The target is a chitin-binding type-3 domain-containing protein from Eubacteriales.

Target sequence: MSVQHKRTSIKNKPKTVEELTAQGAELERKVSELEQSGGGASPAMQAAVMSARLTMNDEIKAGKRTGTDVVACEALFEEWKPGKYEKDDVRVHDGQVWRCCQPHDNKNNPDIEPGKSPAQWVPYHTTDPKKEKPFIQPTMAEDSYQKGEVCLWTDGKVYRSTMETANAYSPADYPQGWEVVDME

Starting minibinder sequence: QTPAEVARRLARRTKGLLDYFEDRYRRSEELGLSEQTVAAVREAIREARVYLRIYRRLHRIFSQ

Predicted structure:
């Protein structure tokens, strides 16, 4: 004969405001720890990411990778933060993938930042419309769109550059240099 | 950044890693990956799926 005890009165008690606040703080701490670890908590995932990142970094420095290659592997790269950077360092920032084109140290130049500093950071563009990035207004040949490279324009459509030469125009400024990509 | 924004970024990054490793797994013969590399990729996929669920849940919780 089993004795029935108070199981139903304990299991589903609503949480107090204090308990919900504590749970939220704990979750925020866990998210911060995972972000600091590079998004992978397990040794296996961290090792696989580190190995792939080192290989990709070497190939980028050797000139063996296109912007399409780099954007496809965006998840491998570190998030940008102020620091010391060498030529060809790659960082993710504001939803874009950036290459350092001029060595610098934010300790000496705190305002240098990808997206605001075209002399030090140039974006990678991609030909893959499923990996499209918001349009970035080019300032020079190196940050221009090559034939076949795509952007997401402010109207929500994906455009592909059709120019035979480097395209420094927006889809709005020069519609003839772009075609809409049919996203199925 | 808010905790919701952080959770969303972690979920998006984890999805990207999952897609990368799933593609390598599907192409393992084409790429000539060793048995040891294939095993490591499979394990990374398994764990990425776990963490993706965690980050999506955290994003949902913090977005309310």
């Amino acid at each position: 004969m089993s004795v029935q005890h108070k199981r139903t009165s304990i299991k589903n008690k609503p949480k107090t405001v204090e308990e919900l606040t504590a749970q939220g703080a704990e979750l925020e701490r866990k998210v911060s720890e995972l972000e600091q670890s590079g998004g992978g908590a397990s040794p296996a995932m961290q090792a696989a990411v580190m190995s792939a990142r080192l290989t990709m970094n070497d190939e980028i420095k050797a000139g063996k990778r296109t912007g399409t290659d780099v954007v496809a592997c965006e998840a491998l790269f570190e998030e940008w933060k102020p620091g010391k950077y060498e030529k060809d360092d790659v960082r993710v920032h504001d939803g874009q993938v950036w290459r350092c084109c001029q060595p610098h140290d934010n300790k000496n130049n705190p305002d240098i930042e990808p997206g605001k500093s075209p002399a030090q950071w140039v974006p990678y563009h991609t030909t893959d419309p499923k990996k499209e990035k918001p349009f970035i207004q080019p300032t020079m040949a190196e940050d221009s769109y090559q034939k076949g490279e795509v952007c997401l324009w402010t109207d929500g459509k994906v455009y592909r550059s059709t120019m035979e030469t480097a395209n420094a125009y927006s889809p709005a400024d020069y519609p003839q240099g772009w075609e809409v990509v049919d996203m199925e | 950044q808010t905790p919701a924004e952080v959770a969303r970024r972690l979920a998006r990054r984890t999805k990207g890693l999952l897609d990368y490793f799933e593609d390598r797994y599907r192409r393992s013969e084409e790429l000539g990956l060793s048995e040891q590399t294939v095993a490591a990729v499979r394990e990374a996929i398994r764990e990425a799926r776990v963490y993706l669920r965690i980050y999506r849940r955290l994003h949902r919780i913090f977005s309310q």

All structures and effects described here come from computation, and none has been measured in an experiment.

Problem: How does R13H, in the binder's first helix, affect the starting design?

Solution: Predicted binding is reduced. R13 hydrogen-bonds to the backbone of target G38 and A75 and rests against A75, despite the like charge of target R53 nearby. Histidine probably lacks the reach for these bonds, but the mutant cannot be placed reliably on the target. The starting design remains the parent.

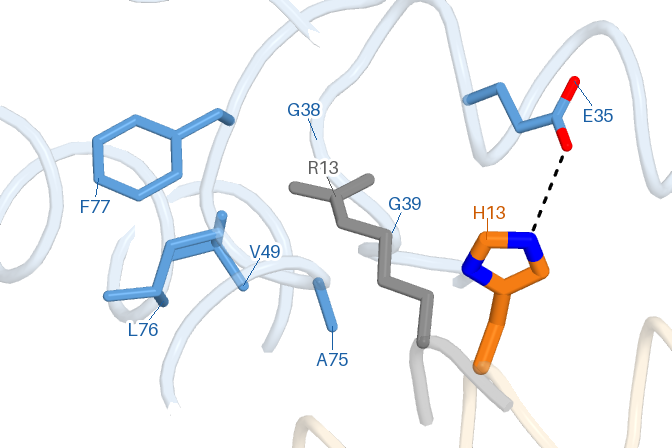
R13H near target G38, A75 and L76, with the old side chain gray, the new one orange and target residues blue. Here and below, any dashes link polar atoms that lie close in one sampled model; the discussion ignores those that don't recur across predictions.

Problem: What follows from R9N+F21I, both in helix 1?

Solution: The mutant scores below the parent. In the parent, R9 forms a salt bridge with target E35, and F21 lies against target A48 and V49. The mutant has no dependable modelled position, and this pair alone cannot show which replacement is responsible. Neither is kept.

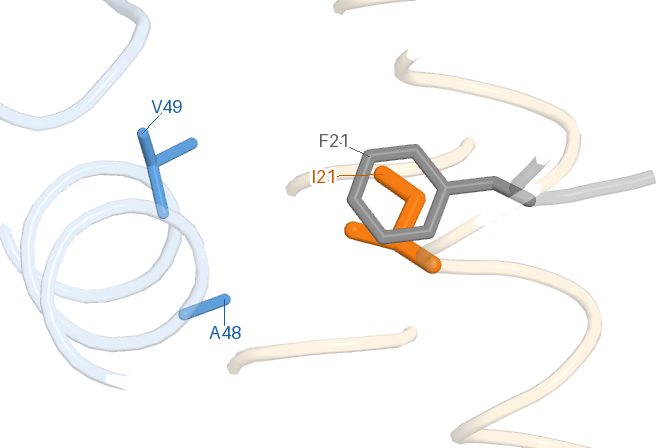
F21I beside target A48 and V49.

Problem: I61A+F62L shrinks two side chains at the end of helix 2. How does it fare?

Solution: It outperforms the parent in silico. I61 meets target L27, which A61 only grazes. F62 covers target G24, L27 and E28, whereas L62 keeps just L27, and binder L58 also loses touch with that leucine. These thinner contacts do not explain the gain, and neither replacement can be credited alone. Both pass into the new parent.

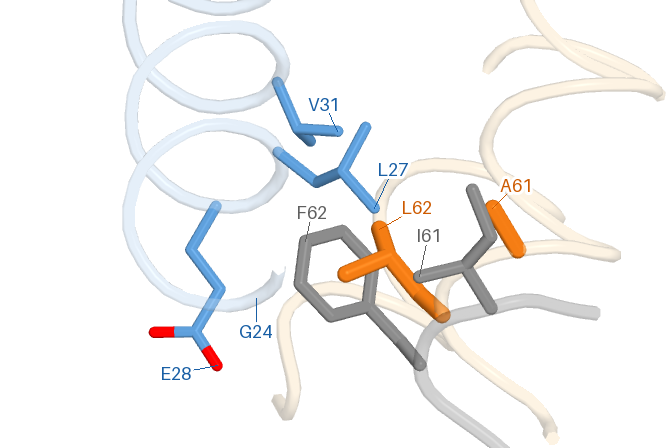
I61A+F62L with target G24, L27, E28 and V31.

Problem: What happens when L17K puts a charge in the middle of helix 1?

Solution: Predicted binding is essentially unchanged. L17 touches target M45, V49, A75 and L76, and lysine retains all but L76, presumably through its hydrocarbon stem. Binder R13 also gains a salt bridge to target E79 and no longer sits close to target R53, which may offset any cost. The parent keeps L17.

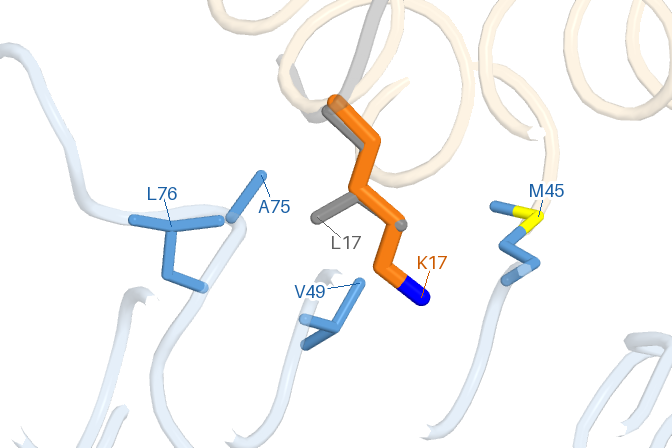
L17K among target M45, V49, A75 and L76.

Problem: How does P3V, at the start of helix 1, compare with the parent?

Solution: Computed binding goes down, so P3 stays. The proline sits against target E28, while the valine mutant yields no trustworthy arrangement to inspect. Proline's rigid ring may help set the beginning of the helix, although the contacts cannot establish this.

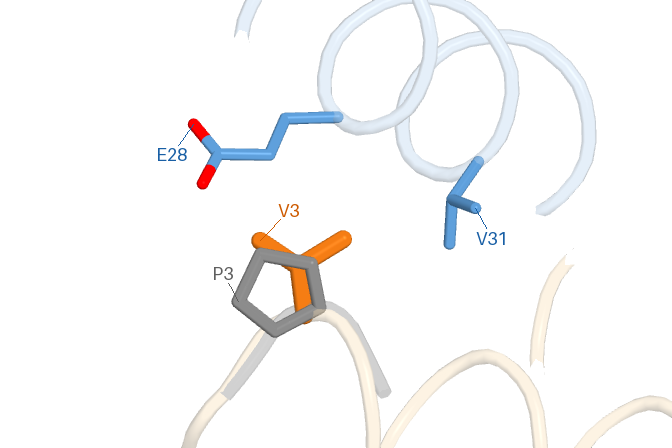
P3V next to target E28 and V31.

Problem: What is the effect of F21V in helix 1?

Solution: It is predicted to destabilize the complex greatly and is dropped. In this parent, F21 lies on a nonpolar patch formed by target M45, A48 and V49. The mutant's placement is uncertain, but valine, which is short and branches close to the backbone, plausibly cannot reach into that patch and suits a helix less well.

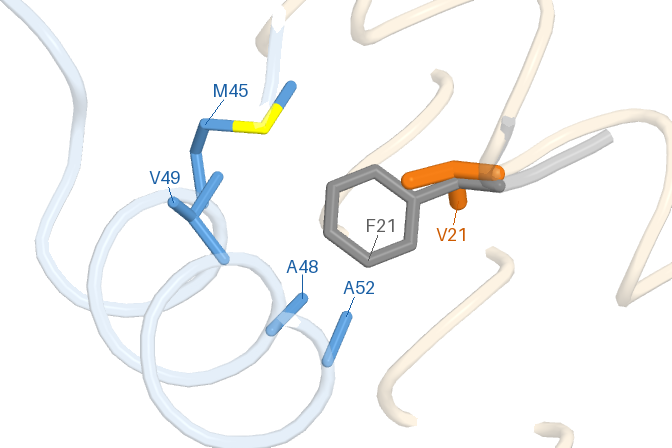
F21V facing target M45, A48, V49 and A52.

Problem: F21Y keeps the ring at that position and adds a hydroxyl. What results?

Solution: This mutant scores far below the parent. No reliable model shows where the tyrosine goes. A reasonable inference is that the patch at target M45, A48 and V49 offers the hydroxyl too little room or no hydrogen-bond partner to repay its burial. F21 is retained.

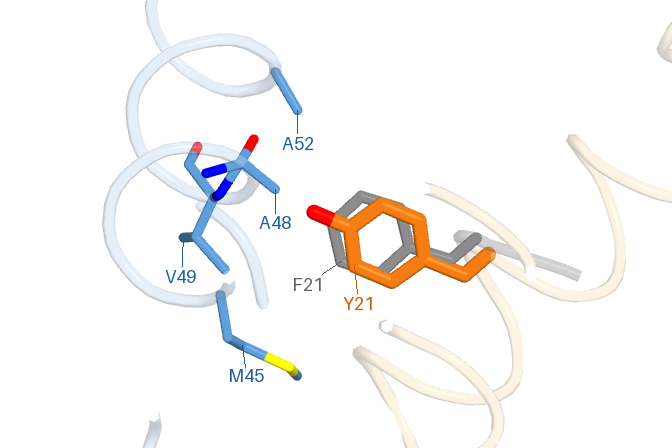
F21Y facing target M45, A48, V49 and A52.

Problem: How does the design respond to Y51K in helix 2?

Solution: Predicted binding is greatly improved. Y51 leans on target G40 and hydrogen-bonds to its backbone, while K51 bonds to the backbone of both G39 and G40. A flexible chain tipped with an amine probably suits the exposed carbonyls of this glycine-rich loop. Elsewhere, target M45 gains contact with binder A44 and loses it with binder L17, and binder L10 leaves target E35. Y51K joins the parent.

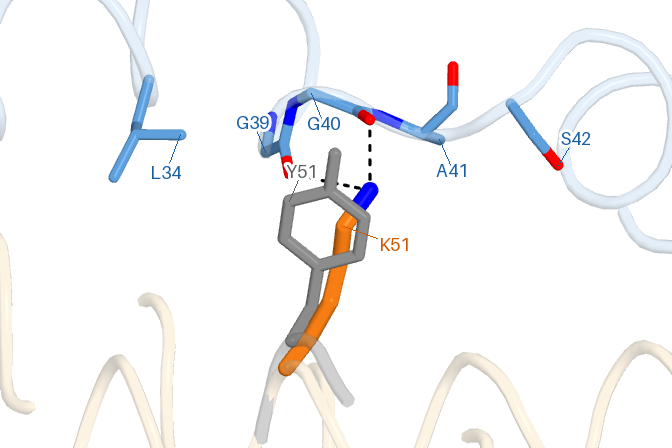
Y51K by target L34, G39, G40, A41 and S42.

Problem: What does R24Y, further along helix 1, do?

Solution: It is predicted to stabilize the complex substantially. R24 has no lasting partner, whereas Y24 lies against target S51, A52 and T55 and hydrogen-bonds to the S51 and T55 side chains and the S51 backbone. These small residues seem to accommodate both a flat ring and its hydroxyl. The binder also shifts: its R12 reaches target K130 and E132, its R13 loses the bond to target A75, and its L17 leaves target V49. This mutant becomes the parent.

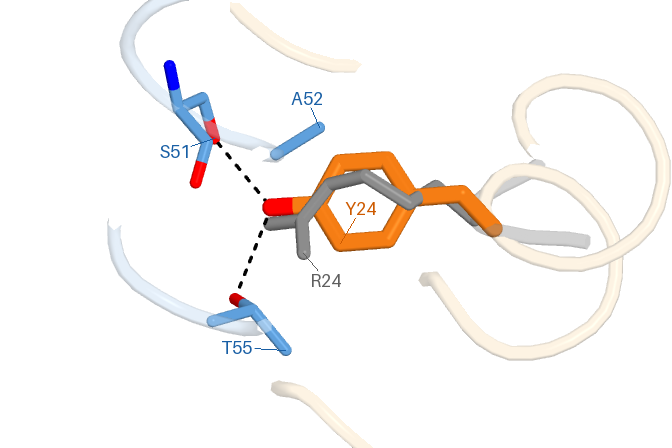
R24Y with target S51, A52 and T55, the old binder superimposed on the new pose.

Problem: Does A40N, in helix 2, alter the prediction?

Solution: The mutant scores about level with the parent. A40 touches target A44, and asparagine extends this to target A47, while binder R13 slips off target A75. The site appears to accept a somewhat larger polar group without rewarding it, and A40 stays.

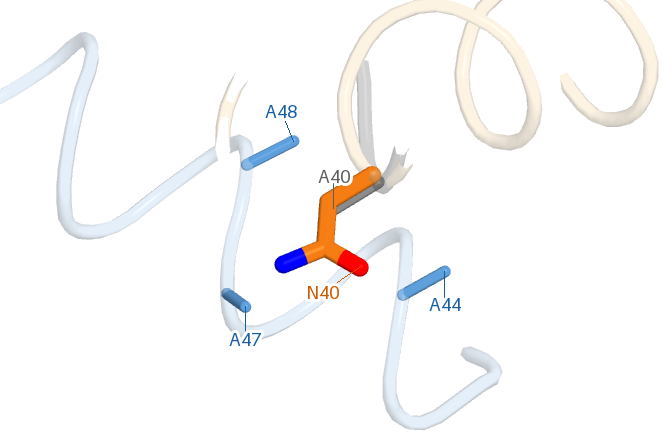
A40N near target A44, A47 and A48.

Problem: What comes of A44W in the binder's second helix?

Solution: It underperforms the parent in silico. Tryptophan touches target M45, as alanine does, but the binder moves. Its P3 trades target E28 for G24, its V6 trades target V31 for L27, and its R9 loses the salt bridge to target E35. The bulky ring probably forces a less favorable seating, and the replacement is discarded.

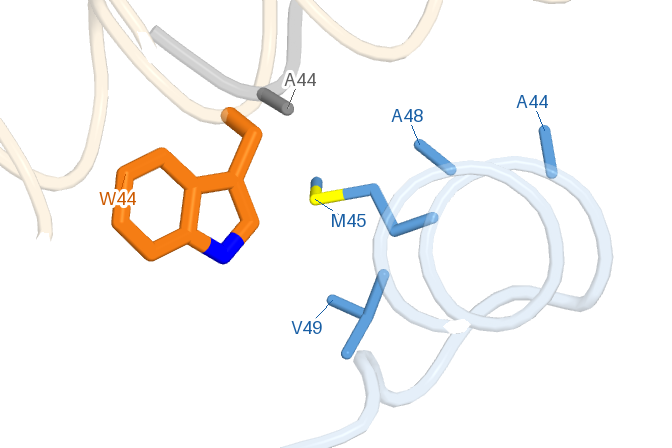
Binder A44W beside target A44, M45, A48 and V49.

Problem: R9G removes a side chain from helix 1. What is the outcome?

Solution: Computed binding holds roughly steady. The salt bridge with target E35 disappears, and glycine finds no persistent contact. Binder L10 takes over target V31 from binder V6, while binder R13 and Y55 lose touch with target A75 and L34, respectively. The bridge seems dispensable here, perhaps because water competes for its charges. The parent is unchanged.

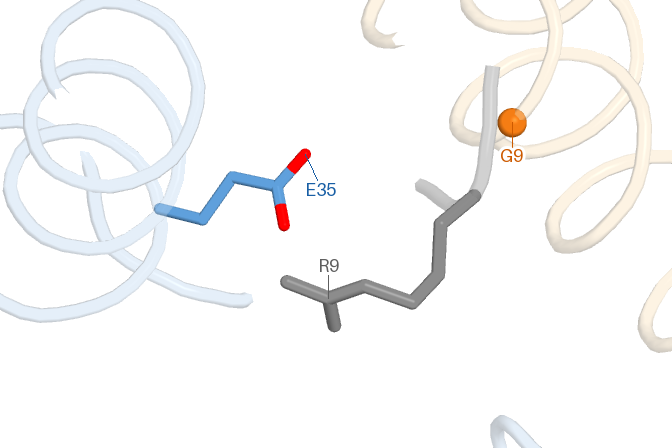
R9G opposite target E35.

Problem: How does A40G+E43K, both in helix 2, perform?

Solution: Predicted binding is sharply reduced. A40 and E43 both rest on target A44, whereas G40 only brushes target A44, M45 and A48, and K43 skims target S42. In helix 1, T2 and P3 now meet target L20, and contacts with target E28, V31 and E35 are lost. Glycine may loosen the helix, or the charge reversal may disturb its seating, but the effects cannot be separated. Neither is adopted.

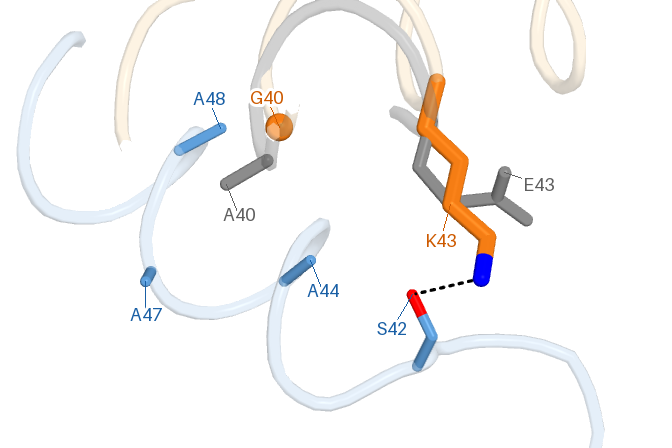
A40G+E43K near target S42, A44, A47 and A48.

Problem: Back in helix 1, where does F21L stand against the parent?

Solution: The two score about the same. F21 sits on target M45, A48 and V49, while leucine makes only glancing contact with target M45, A48 and A52. An aromatic ring thus appears unnecessary, at least in this parent. Leucine may suffice because it is longer than valine and lacks tyrosine's polar tip. F21 remains.

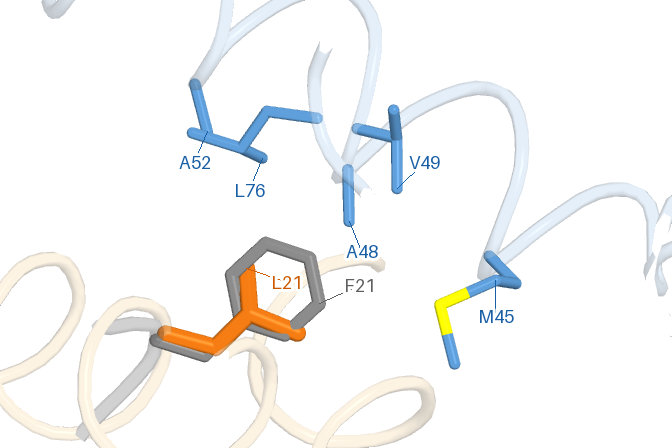
F21L among target M45, A48, V49, A52 and L76.

Problem: What does R12G in helix 1 do to the complex?

Solution: Predicted binding is about unchanged. R12 lies along target K130 and K131, hydrogen-bonds to the K130 backbone and forms a salt bridge with target E132. Glycine offers only a hydrogen bond from its own backbone to K131. This suggests that the gain from R24Y owes little to the accompanying R12 side-chain contacts. The parent keeps R12.

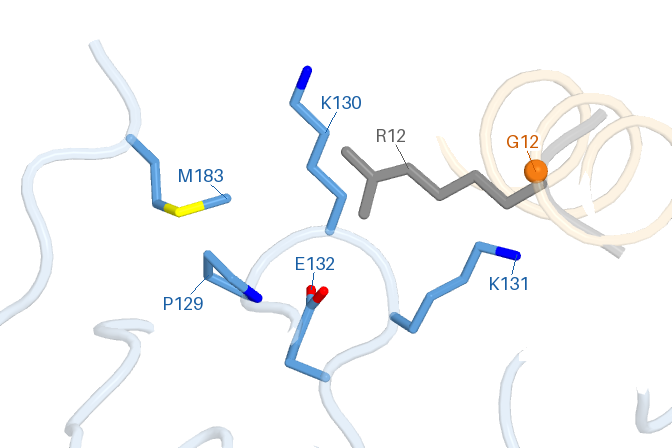
R12G alongside target P129, K130, K131 and E132.

The best design carries R24Y+Y51K+I61A+F62L. It scores far above the starting design, and its interface is predicted with confidence.

Final sequence: QTPAEVARRLARRTKGLLDYFEDYYRRSEELGLSEQTVAAVREAIREARVKLRIYRRLHRALSQ

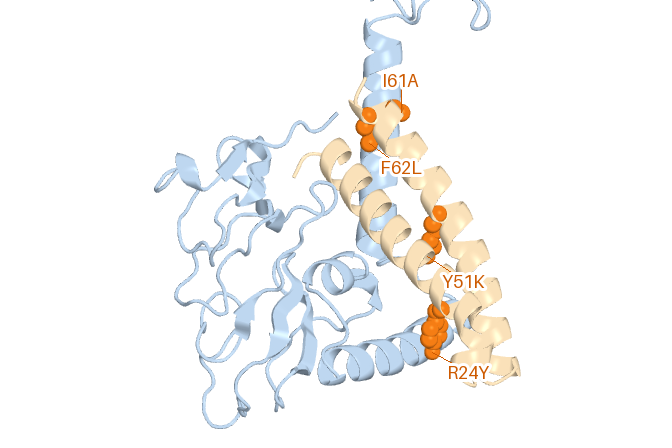
The final complex, with the target pale blue, the binder pale orange and the side chains that differ from the start as orange spheres.

The predictions favor a binder whose first helix covers the target's nonpolar surface around M45, A48, V49, A52, A75 and L76, here using L17, Y20 and F21. Position 21 does best with a sizeable, wholly nonpolar side chain, phenylalanine or leucine, while position 17 also tolerates lysine. The largest gains come from tyrosine at 24, which combines packing and hydrogen bonding at target S51 and T55, and lysine at 51, which bonds to the loop backbone at target G39. Proline at 3 and arginine at 13 are worth keeping, and the smaller pair of alanine and leucine at 61 and 62 is preferred beside target L27.

The predictions disfavor valine or tyrosine at binder position 21, histidine at 13, valine at 3, tryptophan at 44, and the pairs R9N+F21I and A40G+E43K. They give little weight to the salt bridges from binder R9 and R12, either of which can be removed individually with about the same computed binding.